Redesigning a minibinder for glucosamine 6-phosphate N-acetyltransferase

This site on glucosamine 6-phosphate N-acetyltransferase from Allomyces macrogynus posed a mixed chemical problem. Leucine, isoleucine and phenylalanine side chains lay among lysines, acidic residues and exposed loop backbone, so a partner had to cover greasy surface without stranding polar groups away from water. The starting binder was a helical protein of 85 residues.

Target sequence: MTTTSTYTCKLVTSEADLKLCFQVRHDVFVVEQKVPAENEYDEVDRASDTLHFVAIEDGTGVPLGTCRVFPATKPVHGLEKINGKVAKLGRMACTAPSRGRGVGKALCLLAHKALAERGFKAIAIHAQLDKEGFYKKLGYFRTADEVFDEEGIDHVYMANLLLLE

Starting binder: QENIEKAIKLIKRIREGNNNKEDYKELLKLLRKLLREFGIEFDFLDYFYIRLYRVYQGQDEDVDDDLKELLKRLEEKRDELKKKQ

Modelled complex:
Amino acid sequence: MTTTSTYTCKLVTSEADLKLCFQVRHDVFVVEQKVPAENEYDEVDRASDTLHFVAIEDGTGVPLGTCRVFPATKPVHGLEKINGKVAKLGRMACTAPSRGRGVGKALCLLAHKALAERGFKAIAIHAQLDKEGFYKKLGYFRTADEVFDEEGIDHVYMANLLLLE
Amino acid sequence: QENIEKAIKLIKRIREGNNNKEDYKELLKLLRKLLREFGIEFDFLDYFYIRLYRVYQGQDEDVDDDLKELLKRLEEKRDELKKKQ
Repeated sequence: MTTTSTYTCKLVTSEADLKLCFQVRHDVFVVEQKVPAENEYDEVDRASDTLHFVAIEDGTGVPLGTCRVFPATKPVHGLEKINGKVAKLGRMACTAPSRGRGVGKALCLLAHKALAERGFKAIAIHAQLDKEGFYKKLGYFRTADEVFDEEGIDHVYMANLLLLE
Repeated sequence: QENIEKAIKLIKRIREGNNNKEDYKELLKLLRKLLREFGIEFDFLDYFYIRLYRVYQGQDEDVDDDLKELLKRLEEKRDELKKKQ
């Protein structure tokens, strides 16, 4: 056991770090999960109001995980009557070697803090059904009862409220 | 300290009147702690978050029936957990 729990999660502020996010997404979604590469990247990635987060192993600089958040531009299912800004969470990916080290949780918590500080009231995700428990332990709740299919996988509508202390 | 008991006491205070919207924020925080602690066993909480949050935001919602049901479910879970001791 040579791996430690020493990694740093940060808000991406440089092109170099953004490329690390893309590297993780490629390894996880394209290589491992076989998502067509043309579908993985989009214009949201470089929109000025998109926030990216990356987890980097201390000492080596190896990227371990990533996610992104961005403002919802259309009403979000189950949150239509919330007053104020709502964000969407997507592209949550952790590399296979990094799994089991709390990386996904750390990224989500940092993203929630950053959004709350920017005045967002809630964050939403289309969560794979088998990942519902992970998001529940972060305080996410279902916003609708239906389970829906996306690319052959069952998904659920979940959200978290971004309550300032 | 038992977050279920805190939530039960707060709901009873809200239902008795003389509450403010910050009481709803505190309730939402407690419900989030319960979901984090117990996970899917407390899925009934999902039903209540949005309407309670809208009251916190100052919207004109009548949530007394919701609070009554939420209280009932929390008391049942508290009693179930005591039996497991």

All structures and binding changes described here were computed, and none was measured. Each mutant was made from the template, meaning the best binder up to that point, and every mutation refers to the binder.

Mutant 1. One would have expected K25R+Y53E to bind far more weakly than the template. Binder K25 had hydrogen-bonded to the backbone of target L164, while Y53 on helix 3 had rested against target I82, L161 and L163. The mutant could not be placed reliably. A carboxylate among those hydrophobic residues was a plausible cause, although the two mutations were not separated.

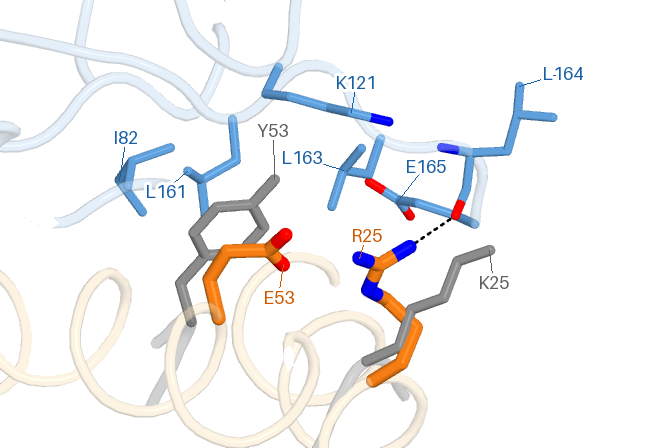
Y53E+K25R near target I82, L161, L163 and L164, with old side chains in gray, new ones in orange and target residues in blue. Each close-up shows one of several predicted models, with close polar atoms joined by dashes; the text counts only contacts that most of the models share.

Mutant 2. With R54D, binding was likely to be far poorer. The binder's arginine had lain against target K81 despite their like charges, so an acid might have looked attractive, yet no convincing complex emerged. Reach and side-chain packing may have mattered more than charge here.

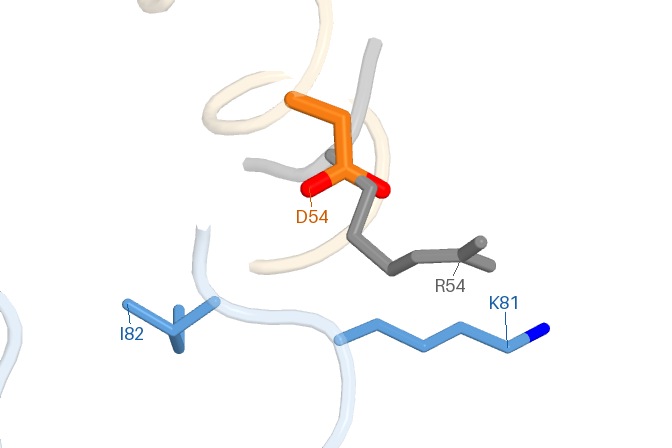
R54D beside target K81 and I82.

Mutant 3. With R32Y+D43H, the modelled complex seemed about as tightly bound, and the template was kept. Binder Y32 still touched target G139, exchanged a hydrogen bond to the backbone of target L161 for one to that of L138, and reached target L164. Binder H43 gave up the aspartate's salt bridge to target K136 but also its proximity to the acidic target E132. Gains and losses may have cancelled.

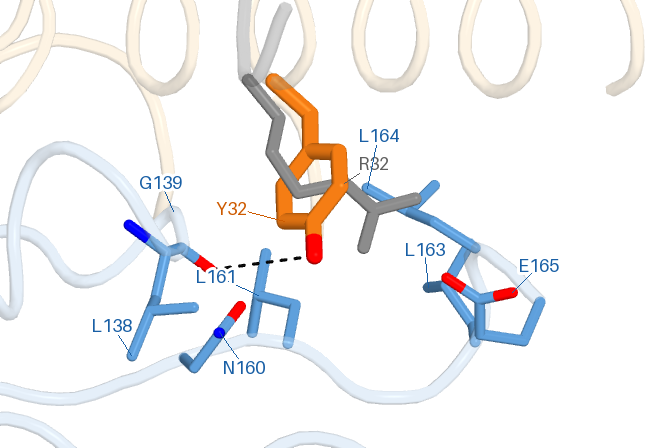
R32Y with target L138, G139, L161 and L164.

Mutant 4. In summary, L28Q was a large predicted setback. Binder L28 had only grazed target L161 and L163, yet the glutamine variant had no dependable binding mode. Such slight contact did not explain the loss; perhaps the leucine helped hold the binder's own helices together.

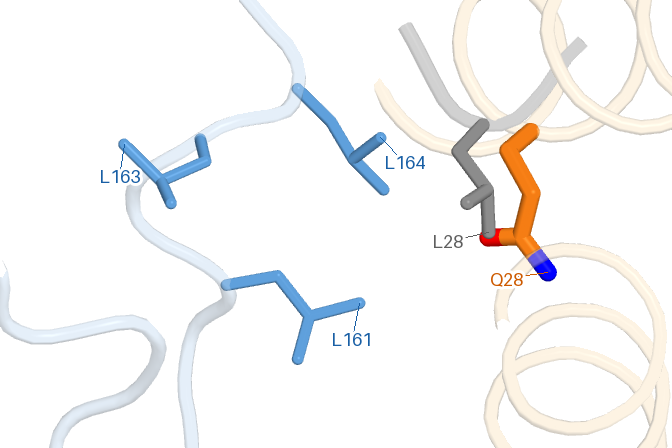
L28Q near target L161, L163 and L164.

Mutant 5. With Y56L on the binder, computed affinity fell sharply relative to the template. The tyrosine had merely brushed target L163, and the mutant's position on the target was uncertain. Again the contacts offered little explanation, and a residue at the margin was evidently not free to vary.

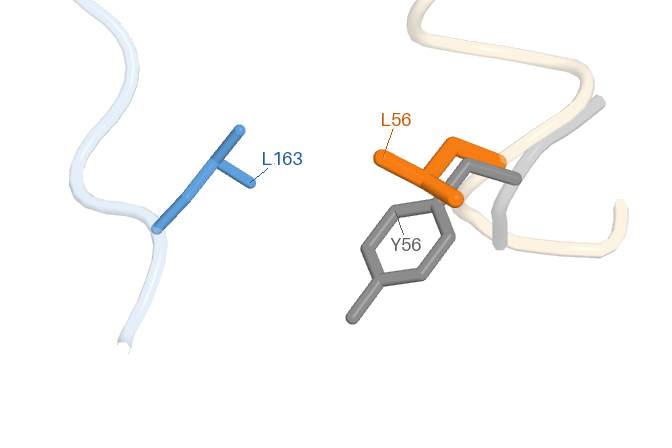
Y56L beside target L163.

Mutant 6. Y53W+R54L would have been expected to bind much more weakly than the template. It enlarged the ring facing target I82, L161 and L163 and shortened the side chain alongside target K81. No trustworthy arrangement resulted, and either crowding by tryptophan or loss of the arginine could have been responsible.

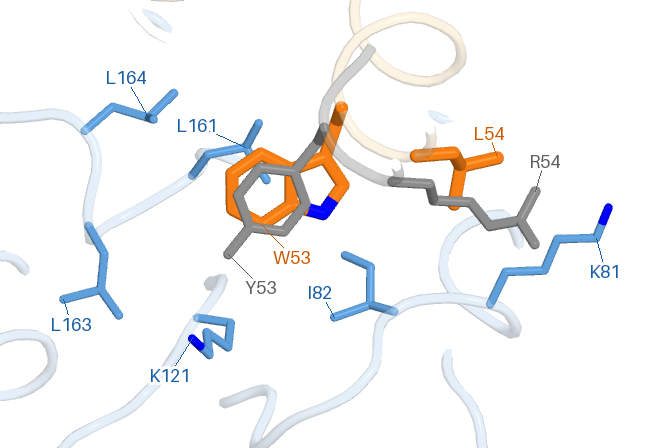
Y53W+R54L with target K81, I82, L161 and L163.

Mutant 7. Once Y53H was made, binding was likely to be much poorer. The mutant lacked a well-defined placement, and this time the effect belonged to binder position 53 alone. Histidine is aromatic but smaller and more polar than tyrosine, and probably covered target I82, L161 and L163 less well.

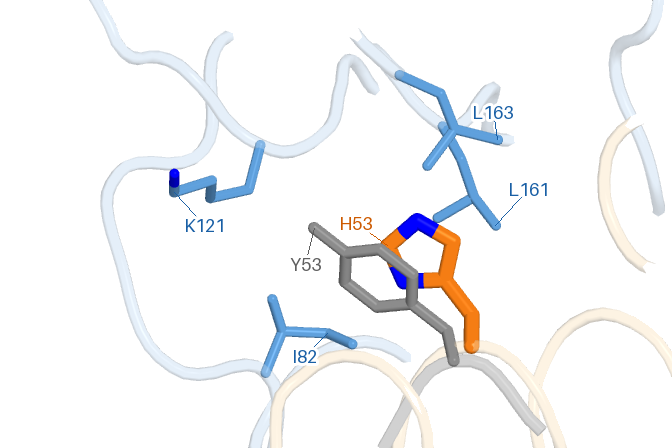
Y53H laid onto the template's pose, near target I82, L161 and L163.

Mutant 8. With Y53W+R54E, the predicted complex seemed far more loosely bound. Glutamate could in principle have paired with target K81, and tryptophan could have covered the tyrosine's hydrophobic patch, but no credible interface formed. Because tryptophan again came with loss of binder R54, its own effect remained unknown.

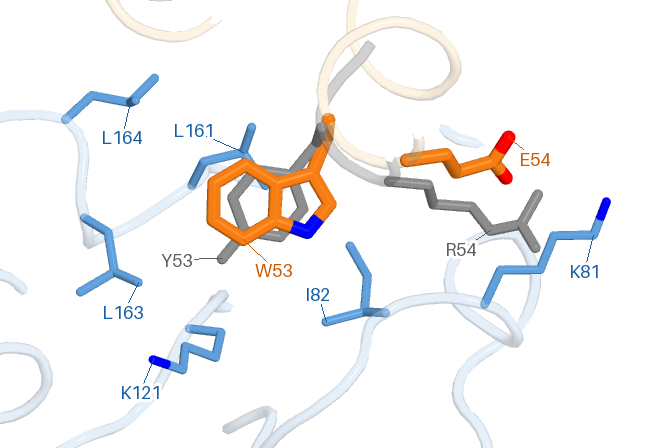
Y53W+R54E with target K81, I82, L161 and L163.

Mutant 9. K25L+L35K amounted to a neutral change in predicted binding and was not carried forward. Binder L25 leaned on target L163, while binder K29 took over the hydrogen bond to the backbone of target L164. Binder K35 traded the leucine's packing against target K136 and F141 for a hydrogen bond to the backbone of target Y140. Binder R36 also left target K137 and L138, suggesting that helix 2 could rearrange its contacts at little cost.

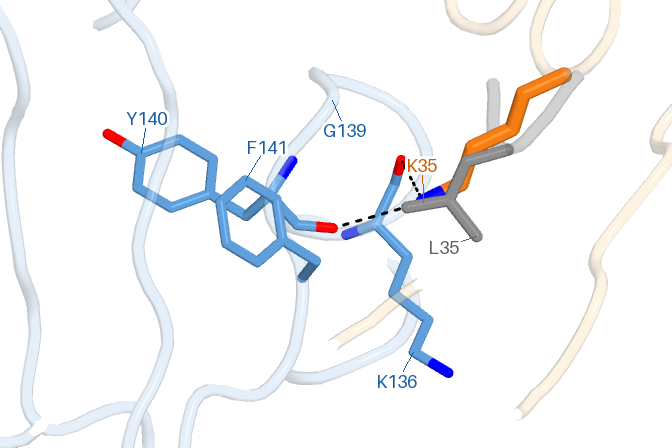
L35K among target K136, G139, Y140 and F141.

Mutant 10. For D43E, computed affinity roughly matched that of the template, which stayed in place. The longer acid lost the salt bridge to target K136 and remained near target E132, while binder L35 and I40 picked up contacts nearby. As in mutant 3, this salt bridge appeared dispensable.

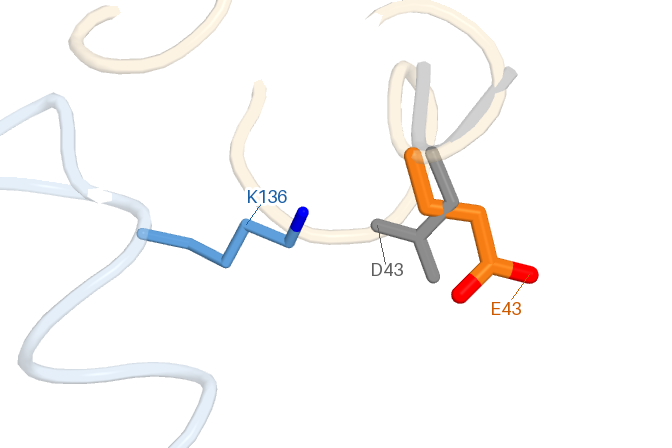
D43E beside target K136.

Mutant 11. One would have expected D46V to hold the target far more weakly than the template did. Binder D46 had formed a salt bridge with target K136, fitted against target F141 and R142, and hydrogen-bonded to the R142 backbone. Valine could supply neither polar interaction, which probably explained why the mutant found no secure position.

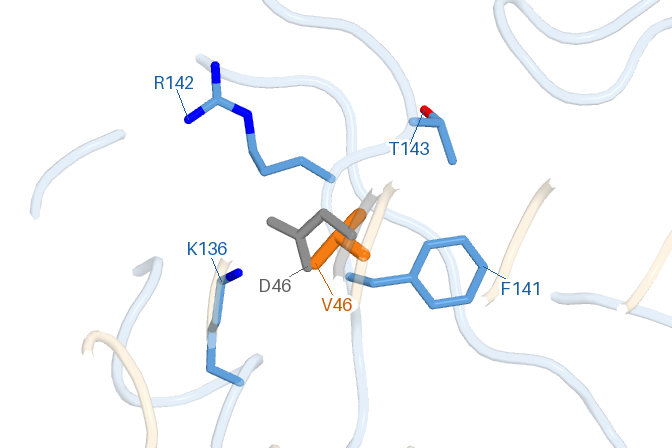
D46V laid onto the template's pose, with target K136, F141 and R142.

Mutant 12. With Y49M, binding was likely to be far better, and this mutant became the template. Methionine lay against target F141, as tyrosine had. Binder L35 and I40 gained contact with target G139 and G133, respectively, but they had also done so in the neutral mutant 3. The contacts therefore did not explain so large a gain; a flexible, nonpolar side chain may simply have fitted the phenylalanine more comfortably.

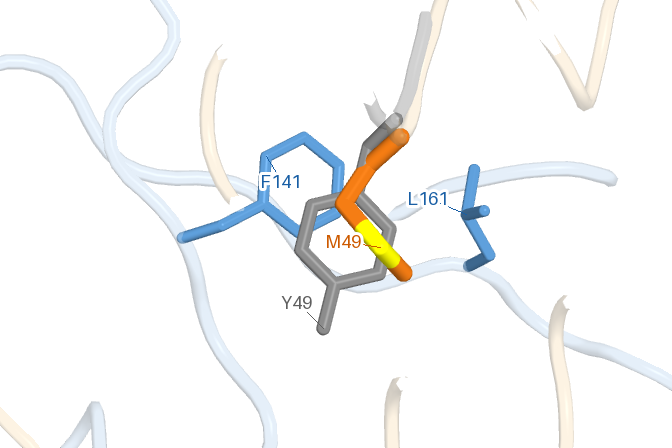
Y49M with target F141 and L161.

Mutant 13. With D46L+R54I, the modelled complex seemed much more loosely bound than the new template. The mutations removed the aspartate's polar links to target K136 and R142, along with the hydrogen bond that binder R54 now made to the backbone of target K81. No reliable geometry emerged, in keeping with earlier substitutions at both positions.

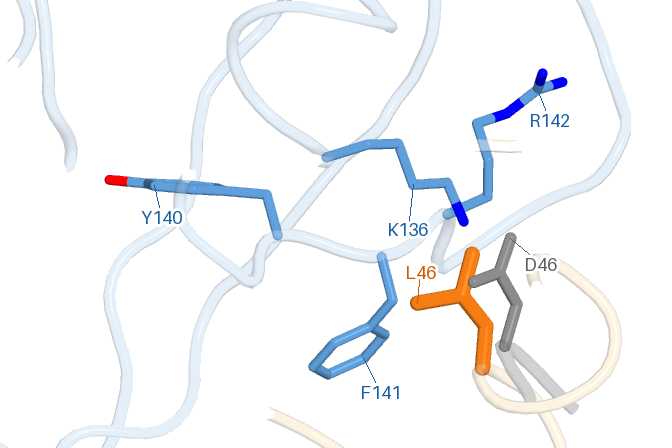
D46L laid onto the template's pose, near target K136, F141 and R142.

Mutant 14. The prediction for R32N+D43W was an improvement, and both mutations joined Y49M in the template. Binder R32 had touched target L163 and hydrogen-bonded to the backbone of target L161; the shorter, neutral asparagine bonded to target N160 instead. Binder W43 only skimmed target K136, losing the salt bridge but removing a charge near target E132. Binder Y47 also gained packing and a hydrogen bond with target D145. Neither mutation could be credited alone.

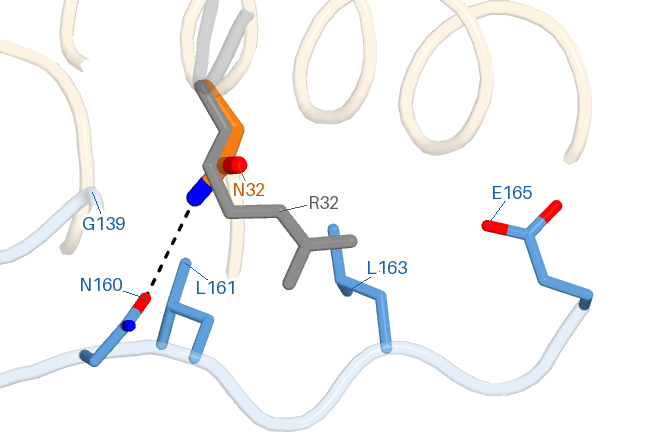
R32N with target G139, N160, L161 and L163.

Mutant 15. With K25M+R36D on the binder, predicted affinity decreased relative to the template. Binder M25 settled against target L163, and binder K29 took over the bond to the backbone of target L164 but lost its salt bridge to target E165. Binder D36 paired with target K105 in place of the arginine's packing against target K137 and L138. The new ion pair apparently did not repay the losses, though the responsible mutation was unclear.

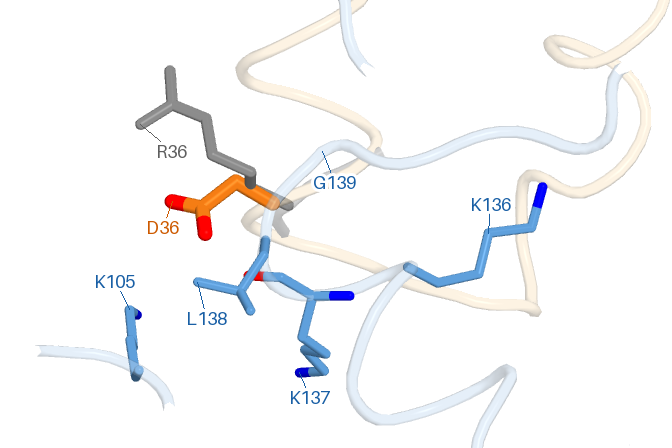
R36D with target K105, K137 and L138.

Mutant 16. I40T+W43S would have been expected to bind about as tightly as the template, which was retained. Binder position 40 shifted its contact from target G133 to K136, and binder S43 hydrogen-bonded to that same lysine. Binder N32 gained a bond to the backbone of target G139, while binder Y47 lost target D145. The exchange appeared roughly even.

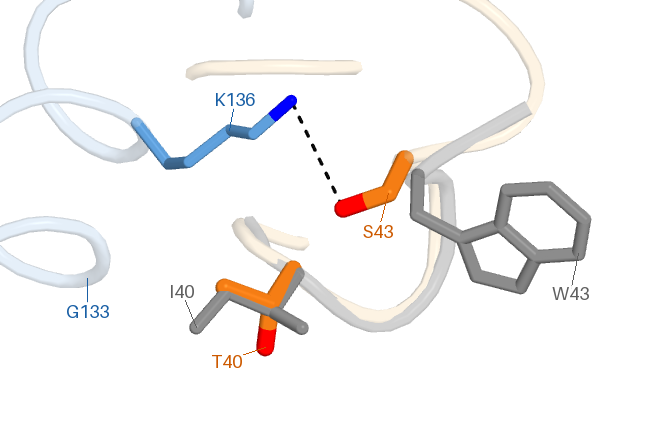
I40T+W43S near target G133 and K136.

Mutant 17. With L35Y+W43S, binding was likely to be comparable, so the template again stood. Binder Y35 kept the leucine's contacts with target G139 and F141 and extended to target K136, to which binder S43 hydrogen-bonded. As in the preceding mutant, binder Y47 parted from target D145, possibly offsetting the additions.

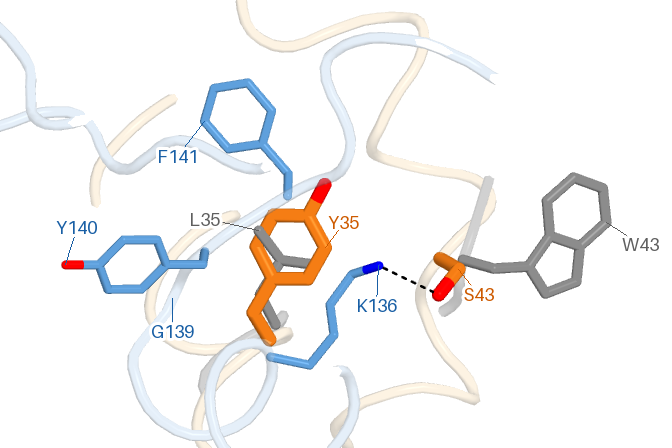
L35Y+W43S with target K136, G139 and F141.

Mutant 18. With L35Y alone, the computed complex seemed far more loosely bound. The leucine had sat against target G139 and F141, whereas the tyrosine variant could not be positioned with confidence. It differed from mutant 17 only in keeping binder W43, so two bulky rings may have competed for space near target K136. Tolerance at one position seemed to depend on the other.

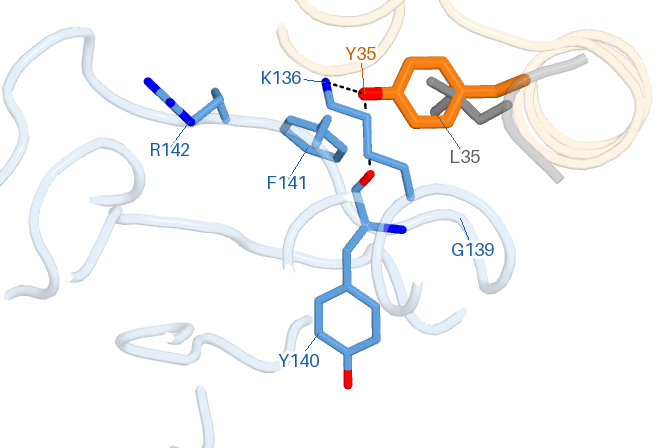
L35Y among target K136, G139, F141 and R142.

The best design overall was mutant 14, which carried R32N+D43W+Y49M. It was predicted to bind far better than the starting binder, and its interface was modelled with confidence.

Final binder: QENIEKAIKLIKRIREGNNNKEDYKELLKLLNKLLREFGIEFWFLDYFMIRLYRVYQGQDEDVDDDLKELLKRLEEKRDELKKKQ

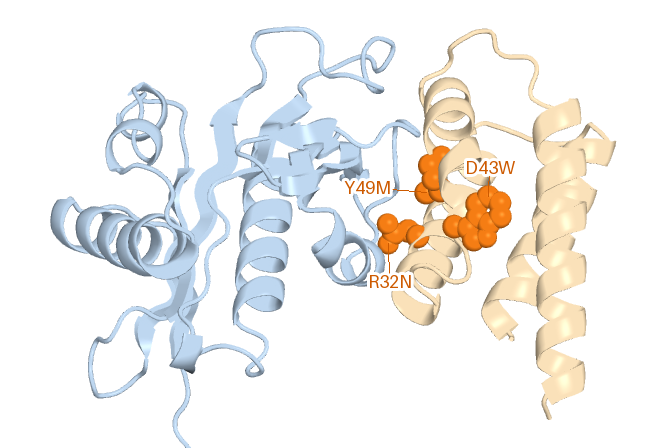
The whole final complex, with the target pale blue, the binder pale orange and the side chains changed by R32N+D43W+Y49M as orange spheres.

The predictions favored an interface carried mainly by binder helix 3. Its hydrophobic face placed M49 against target F141, the untested I50 against target L79, I82 and F141, and Y53 against target I82, L161 and L163. Methionine was strongly preferred to tyrosine at 49, and tyrosine to histidine at 53. Flanking that face, the predictions favored an aspartate at 46 to engage target K136 and the R142 backbone, and a long arginine at 54 alongside target K81.

Helix 2 and binder position 43 allowed more variety. The favored combination put a short amide at 32, bonded to target N160, together with tryptophan at 43, and kept binder K25, K29 and R36 against target L164, E165 and K137, respectively. The predictions argued against hydrophobic replacements for binder D46, an acid at 54 on the strength of charge alone, and tyrosine at 35 alongside tryptophan at 43. They also favored keeping binder L28 and Y56, however little of the target those side chains touched.